# Substitutions in a minibinder against a SUKH-3 immunity protein

The target is a SUKH-3 immunity protein from Actinomycetes, with this sequence: MAVVDSFSPEVVRALTASGWEPGRHVDVEPWDRVLRSEGYHLSELVRDLLESLGGLRVHPVGQGEYRAALLFEPELAGSGAYDIAEELEDMFHQRFYPVAEWISNSCVFVGERGQVASYDDIEMLDLGNTVNDAVELIVVCSRPPRVIRSVH

Its site spans helices, strands and loops, mixing acidic side chains with hydrophobic and polar ones.

The 64-residue minibinder starts as: SEFYRRAWRELQEHPAAFLAEQERLEREGGFPWPDRIMRRFGRAFARGDVTYPRLVYLIERLFR

The two are predicted to dock like this:
């Protein structure tokens, strides 16, 4: 089952509006070449996600919320941020890989077992324990994210 | 406050100067915190992804 097949119709419409189409498959090696040199390990889950959604800039469709675009640019998000992935690994006991920028200055990470978190160097957010839940939260604004740590 | 309004105005009126200063700081290797925040913010601004409330949030957390 492709990762996109498990999303709600609203999310699929938002993805389609951003340029997604059935069979979309982007080459992740250029991103991973840089990121593995920084210590990241590309999991099968994240590879599948980025092959389908990598490069897309997805606008939220939710109402009444200050939500930001989700930019699936893993190298942009993760370059110089391996310290964040190490902290998430300690917290969730799985390796994390950067997948996106969100809410202007937040980096979104996906764990090899599906945990999703973001960090903007101020607040660390739990976005859910599956990619589906996290993308629904971000795009549909289905629920507020949970703050799991704040440094200020 | 006057500080937030001035900062927003500067960003709106002189975005290239704001972003160029951030790039200069990066090139010189000089300021890692909040350098990462400002780099990401600058890119997001160029994409049209920054709002006034988000600017206020960042300023409040960085300067108290």
């Amino acid at each position: 089952m492709a990762v996109v097949d498990s999303f709600s119709p609203e999310v699929v419409r938002a993805l389609t509006a951003s340029g997604w189409e059935p069979g979309r498959h982007v080459d992740v090696e250029p991103w991973d070449r840089v990121l593995r040199s920084e210590g990241y390990h590309l999991s099968e889950l994240v590879r599948d996600l980025l092959e389908s959604l990598g490069g897309l800039r997805v606008h939220p469709v939710g109402q009444g919320e200050y939500r930001a675009a989700l930019l699936f640019e893993p190298e942009l998000a993760g370059s110089g941020a391996y310290d964040i992935a190490e902290e998430l690994e300690d917290m969730f006991h799985q390796r994390f890989y950067p997948v996106a920028e969100w809410i202007s200055n937040s980096c979104v990470f996906v764990g090899e077992r599906g945990q999703v978190a973001s960090y903007d160097d101020i607040e660390m957010l739990d976005l859910g324990n599956t990619v589906n839940d996290a993308v629904e939260l971000i795009v549909v604004c289905s629920r507020p994210p949970r703050v799991i740590r704040s440094v200020h | 406050s006057e500080f937030y309004r001035r900062a927003w105005r500067e960003l709106q009126e002189h975005p290239a100067a704001f972003l160029a200063e951030q790039e200069r700081l990066e090139r010189e290797g000089g300021f890692p915190w909040p350098d990462r925040i400002m780099r990401r913010f600058g890119r997001a601004f160029a994409r049209g992804d920054v709002t006034y409330p988000r600017l206020v949030y960042l300023i409040e957390r960085l300067f108290r």

Its third and fourth helices face the site. All structures are computed, and each outcome comes from comparing modelled interfaces rather than from measurement. Every mutant is built on, and judged against, the best design so far, called the incumbent.

## W to K at position 33

The binder's W33 sits in a loop, without steady target contact. Is lysine here predicted to weaken or strengthen the grip?

Prediction: It weakens it. The mutant cannot be placed reliably on the target, and the contacts do not explain why. The starting design stays.

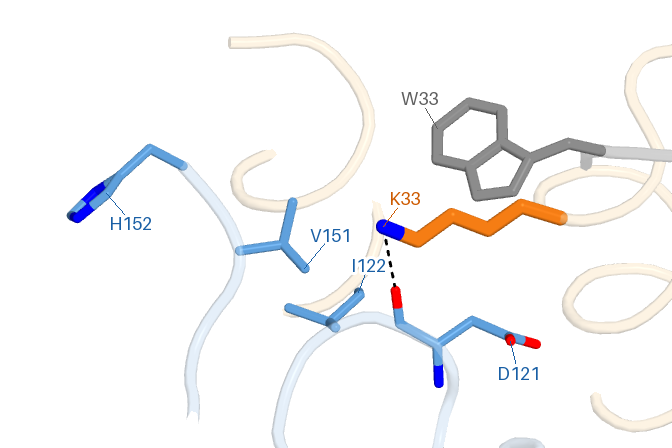
W to K at position 33, with the old side chain gray, the new one orange, and target D121, I122, V151 and H152 blue. Dashes in these pictures mark polar contacts in a single prediction; some don't hold up in repeat predictions, and the text doesn't count them.

## W to Y at position 33, I to K at 37, D to Q at 49

Binder W33 has no steady partner, I37 in helix 3 rests against target D121 and I122, and loop residue D49 pairs with target R57. Where do these substitutions fall in predicted binding: stronger, weaker or unchanged?

Prediction: Weaker, so none is kept. The binding position is uncertain. Lost hydrophobic packing or a lost salt bridge could be responsible, but the effects cannot be separated.

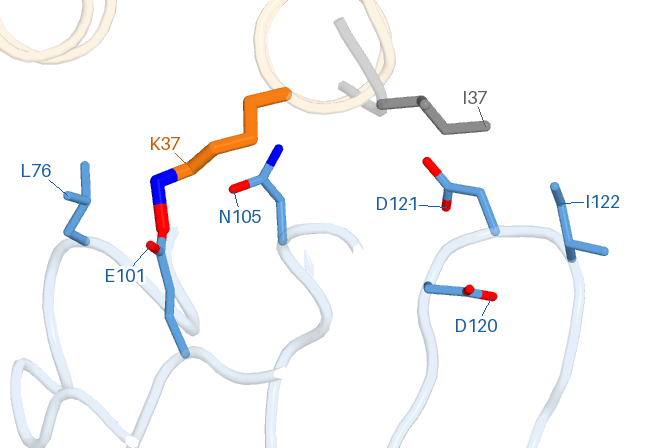
I to K at position 37, with target residues including D121 and I122.

## Q to E at position 12, I to M at 37, R to A at 61

Binder Q12 in helix 1 makes no steady contact, while I37 touches target D121 and I122. Binder R61 in helix 4 meets target I122 and forms a salt bridge with E123. Is this mutant expected to bind more strongly than the incumbent?

Prediction: No, more weakly, and it is dropped. No dependable complex emerges. Flexible methionine may fit less well than branched isoleucine, though that substitution is not tested alone.

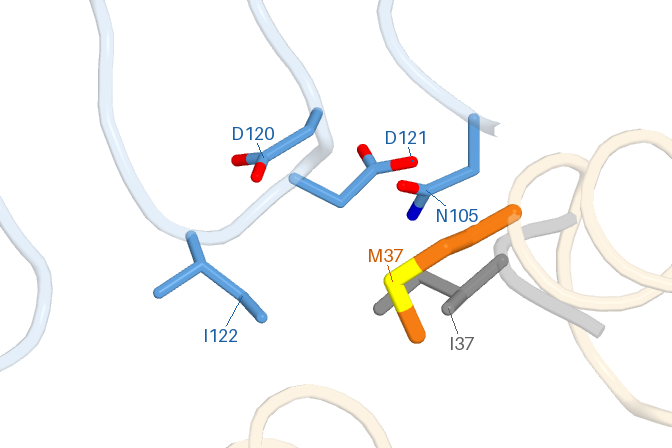
I to M at position 37, with target N105, D120, D121 and I122.

## D to R at position 49, V to Y at 50, R to Q at 61

Binder D49 and R61 pair with target R57 and E123 respectively, and the binder's loop residue V50 grazes target S104. Do these substitutions loosen or tighten the modelled grip?

Prediction: They loosen it, and the incumbent stands. Placement becomes uncertain. Repulsion between the new arginine and target R57 is one possible cause, and crowding by tyrosine another.

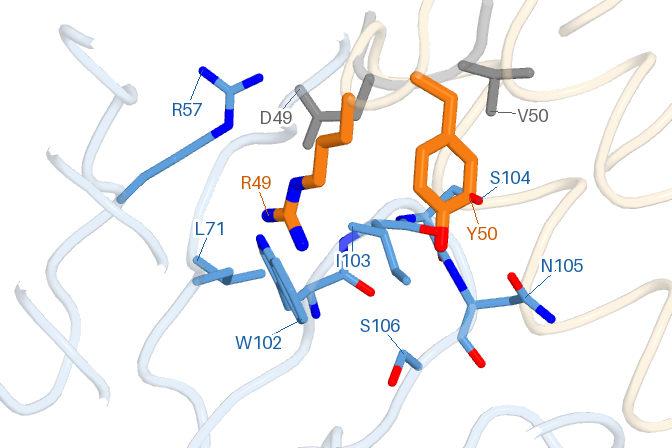
D to R at position 49 and V to Y at 50, overlaid on the earlier pose near target R57 and S104.

## R to A at position 61

Binder R61 lies against target I122 and pairs with E123. Should alanine alone be classed as a predicted gain, a loss or no change?

Prediction: No change, so the incumbent remains. Alanine still touches target I122, which suggests that the salt bridge is dispensable.

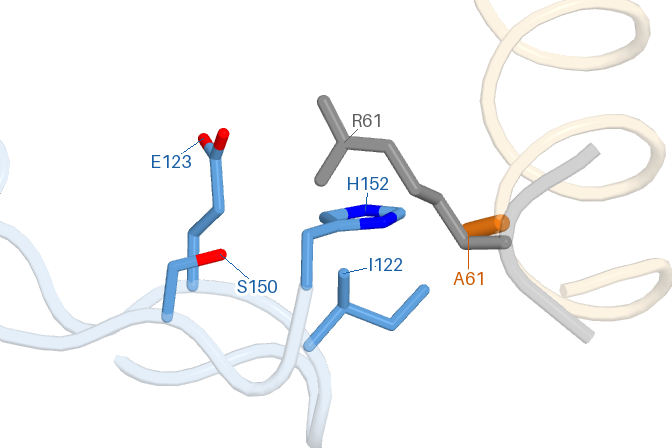
R to A at position 61, with target I122, E123, S150 and H152.

## E to Y at position 26, G to K at 29, R to A at 61

Binder E26 and G29 lie in helix 2 without steady target contacts, while R61 meets target I122 and E123. Is this mutant a stronger predicted binder than the incumbent?

Prediction: Yes, far stronger, and it becomes the incumbent. Binder A61 touches target I122, but Y26 and K29 find no steady partners, and binder R54 loses hydrogen bonds to target I103 and N105.

The contacts do not explain the gain. Since alanine alone is neutral, one or both helix 2 substitutions probably contribute, perhaps by steadying the helix or adding net positive charge opposite an acidic site.

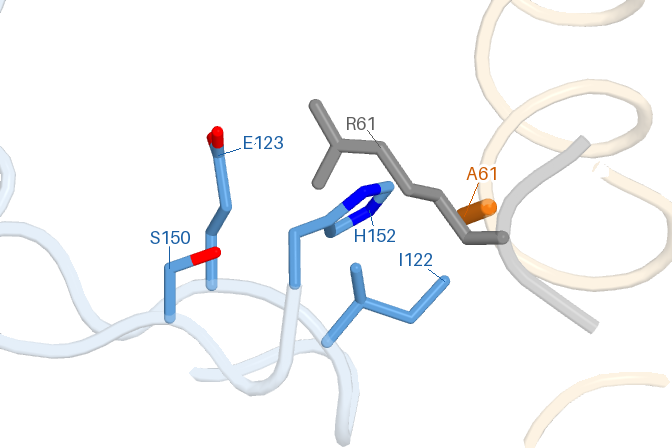
R to A at position 61 in the combined mutant, with target I122, E123, S150 and H152.

## R to S at position 36

Binder R36 in helix 3 forms salt bridges with target D83 and D121, hydrogen-bonds to the G80 backbone and leans on I84. What does serine do to the predicted grip?

Prediction: It weakens it greatly and is not kept. The mutant has no reliable placement, probably because serine is too short to reach those partners and lacks the charge.

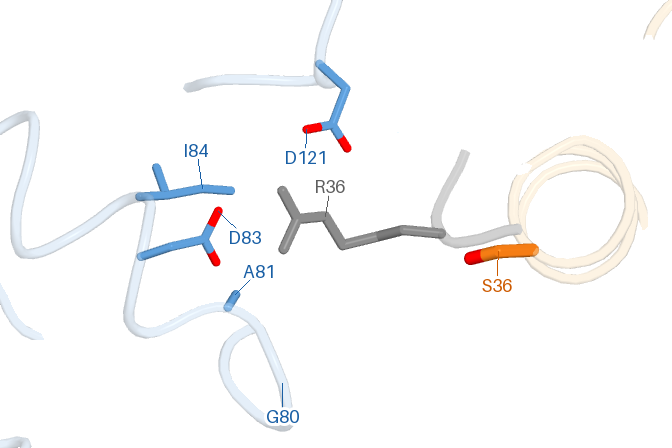
R to S at position 36, overlaid on the earlier pose near target G80, D83, I84 and D121.

## R to D at position 36

This substitution reverses the charge of binder R36, the partner of target D83 and D121. Is the expected binding stronger, weaker or the same?

Prediction: Far weaker, so arginine stays. No convincing complex forms, plausibly because aspartate both removes the salt bridges and repels the target's acids.

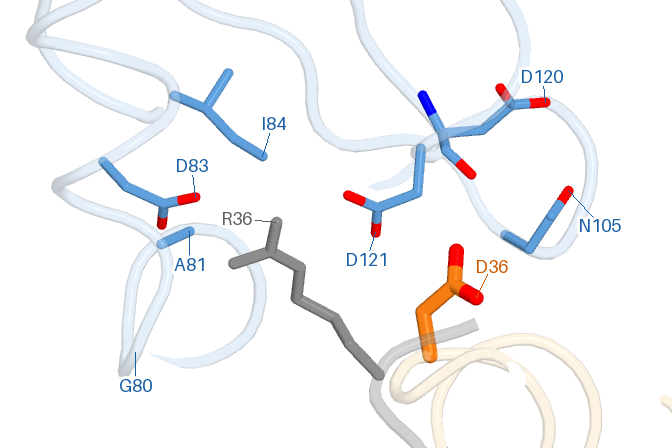
R to D at position 36, overlaid on the earlier pose near target D83, I84 and D121.

## A to T at position 44

Binder A44 in helix 3 sits against target S104. Does threonine give a stronger modelled binder than the incumbent?

Prediction: No, a far weaker one, which is set aside. Its position on the target is unresolved. The helix likely approaches the target loop too closely to admit a branched side chain.

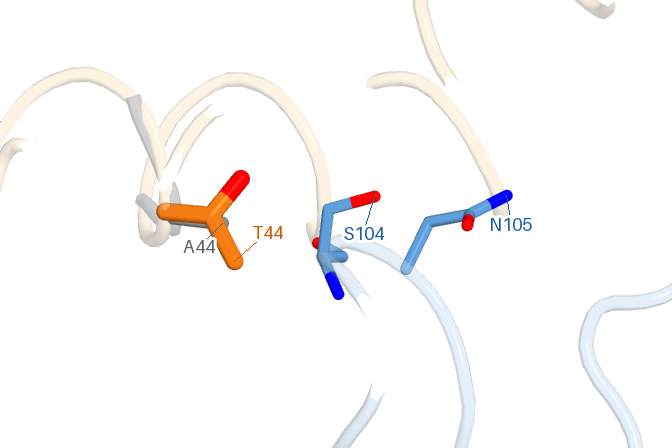
A to T at position 44, overlaid on the earlier pose beside target S104 and N105.

## E to Q at position 60

Binder E60 in helix 4 has no lasting target contact. Does glutamine weaken or strengthen the computed grip?

Prediction: Neither, it is essentially unchanged, and the incumbent stays. Glutamine also lacks a partner, which may explain the tolerance, although binder R54 regains its hydrogen bond to the target's I103 backbone.

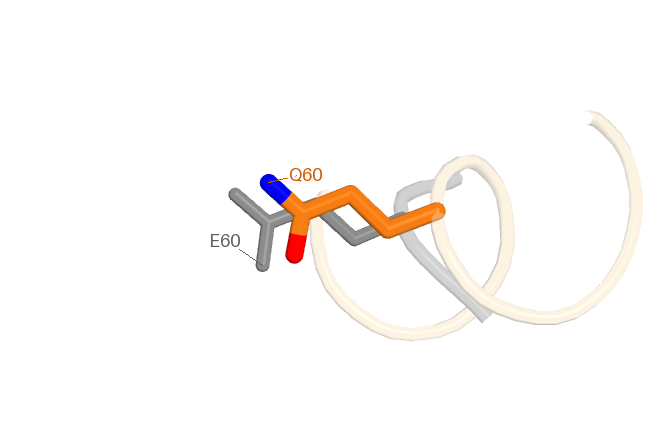
E to Q at position 60, with no target residue near enough to draw.

## I to V at position 37

Binder I37 rests on target D121 and I122, and valine keeps its branching with one carbon fewer. Which predicted category fits: stronger binder, weaker binder or no change?

Prediction: Stronger binder, and the new incumbent. Valine touches only target D121, but binder Y26, F31 and W33 now reach target I122, H152 and D121 respectively. The smaller side chain may let helix 2 and the following loop settle closer.

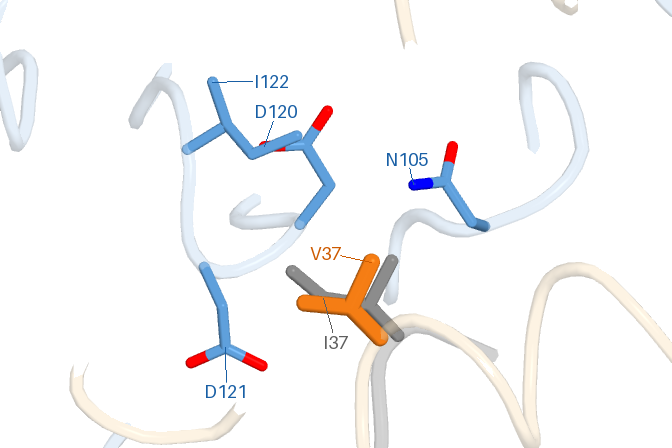
I to V at position 37, with target N105, D120, D121 and I122.

## R to E at position 47

Binder R47 in helix 3 touches target L71 and pairs with E101, but also lies near the target's positive R57. Is the glutamate mutant predicted to outbind the incumbent?

Prediction: No, it is far weaker and is discarded. It finds no dependable placement. Any attraction to target R57 seems outweighed by turning the E101 salt bridge into a repulsion.

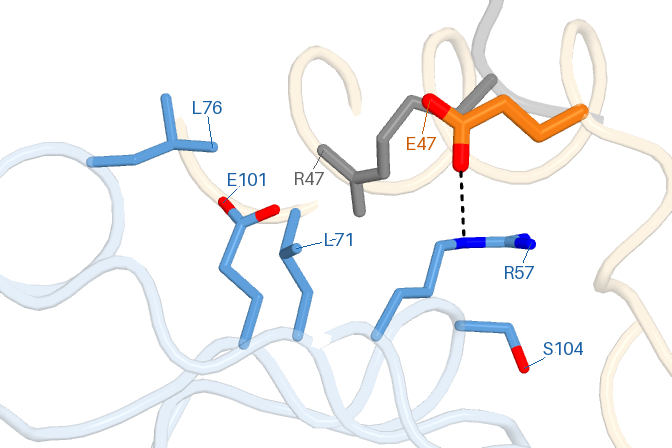
R to E at position 47, with target residues including R57, L71 and E101.

## R to M at position 64

The binder's terminal R64 pairs with target E123 and lies against H152. Is methionine expected to tighten or loosen the grip?

Prediction: It loosens it, so arginine remains. Methionine makes no steady contact. Binder L62 gains packing against target I122, but binder Y26, F31 and W33 lose their contacts, suggesting that the arginine helps tether this edge of the interface.

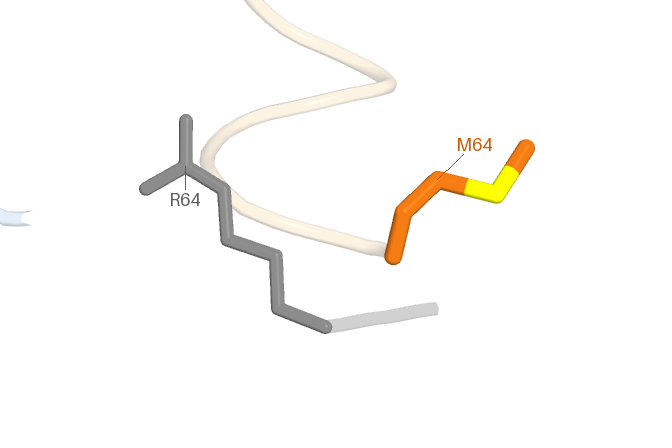
R to M at position 64, with the old binder overlaid on the new pose and no target residue near enough to draw.

## W to K at position 33 in the current incumbent

Binder W33 now rests against target D121. Does lysine here count as stronger, weaker or unchanged in modelled binding?

Prediction: Stronger, and this mutant becomes the incumbent. Lysine only brushes target D83 and D121. Binder K29 gains a backbone hydrogen bond to target H152 and binder R40 gains packing against target C107, while binder R54 loses its packing against target S104.

A positive charge plausibly suits this acidic patch. The same substitution hurts the starting design, so its benefit may depend on the intervening substitutions positioning the loop.

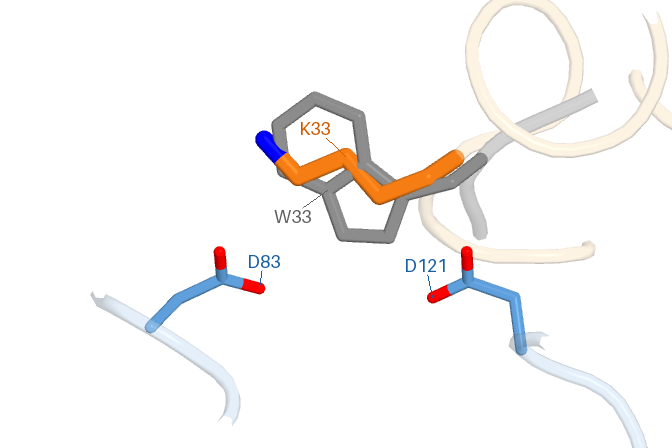
W to K at position 33, with target D83 and D121.

## R to I at position 36

Binder R36 still engages target G80, D83 and D121 while lying against hydrophobic I84. Does isoleucine improve on the incumbent's predicted binding?

Prediction: No, binding is far weaker, and arginine is retained. The complex is uncertain. As with serine and aspartate, losing a long, positive side chain is the likely cause.

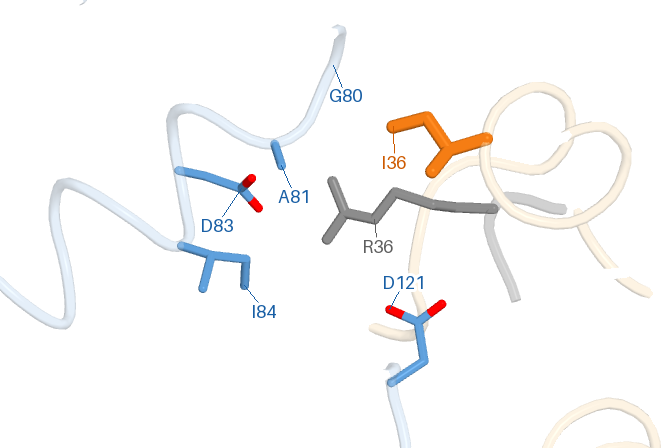
R to I at position 36, with target G80, A81, D83, I84 and D121.

## R to N at position 36, R to P at 40, F to K at 41

In binder helix 3, R36 pairs with target D83 and D121. Binder R40 also pairs with target D121 and touches N105 and C107, while binder F41 rests on target N105. How do these substitutions affect the computed grip?

Prediction: They weaken it greatly, and none is carried forward. No reliable placement emerges. Lost salt bridges, a helix distorted by proline and lost aromatic packing could each contribute.

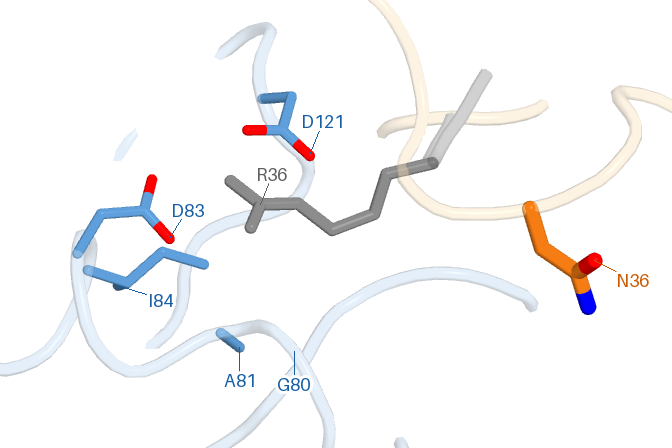
R to N at position 36, overlaid on the earlier pose near target G80, D83 and D121.

## R to Q at position 40

Binder R40 lies along target N105 and C107 and forms a salt bridge with D121. Is glutamine predicted to make binding stronger, weaker or no different?

Prediction: Far weaker, so the incumbent holds. Glutamine hydrogen-bonds to target E101 and still touches N105. Binder P32 gains contact with target D121, and binder K33 with target G80 and D83, but binder Y26 and K29 release target I122 and H152. The new contacts apparently cannot replace the arginine's salt bridge and the helix 2 contacts.

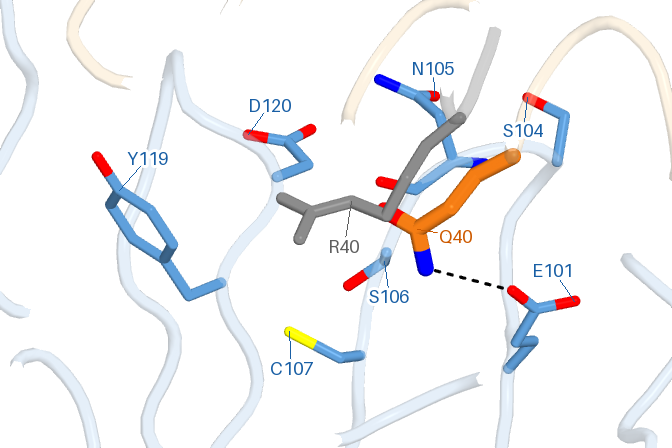
R to Q at position 40, with target residues including E101, N105 and C107.

## The resulting design

The best design overall carries E to Y at position 26, G to K at 29, W to K at 33, I to V at 37 and R to A at 61. Its interface is modelled with confidence, and its predicted binding is far stronger than the start's.

Its sequence is: SEFYRRAWRELQEHPAAFLAEQERLYREKGFPKPDRVMRRFGRAFARGDVTYPRLVYLIEALFR

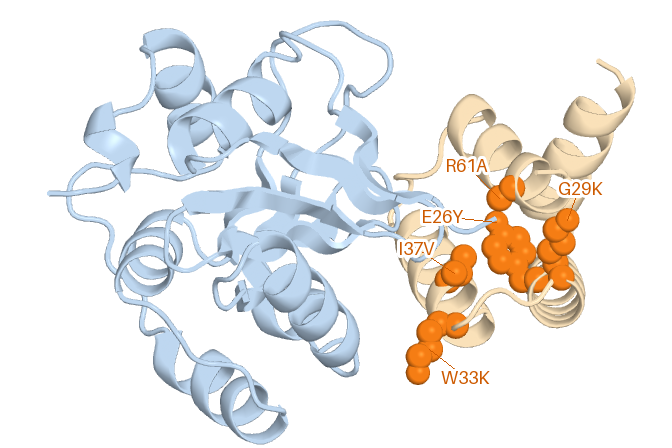
The whole complex, with the target pale blue, the binder pale orange and side chains that differ from the start as orange spheres.

## What does this target want from a binder?

The predictions favor arginines along binder helix 3 facing the target's acids: position 36 toward D83 and D121, 40 toward D121, and 47 toward E101. Arginine at binder position 64, opposite target E123, also helps. Binder R43, D49, R54 and Y57 add polar contacts, though none is tested alone.

Compact side chains are favored at close approaches, with alanine at binder position 44 and valine at 37, and alanine suffices at 61. Binder Y26 and K29, introduced together, extend the interface over target I122 and H152, while lysine at binder position 33 helps only in the later background.

The predictions argue against neutralizing or reversing the arginines at 36, 40 and 47 in the ways tried, putting a branched side chain at 44, or assuming that a substitution behaves alike in every background.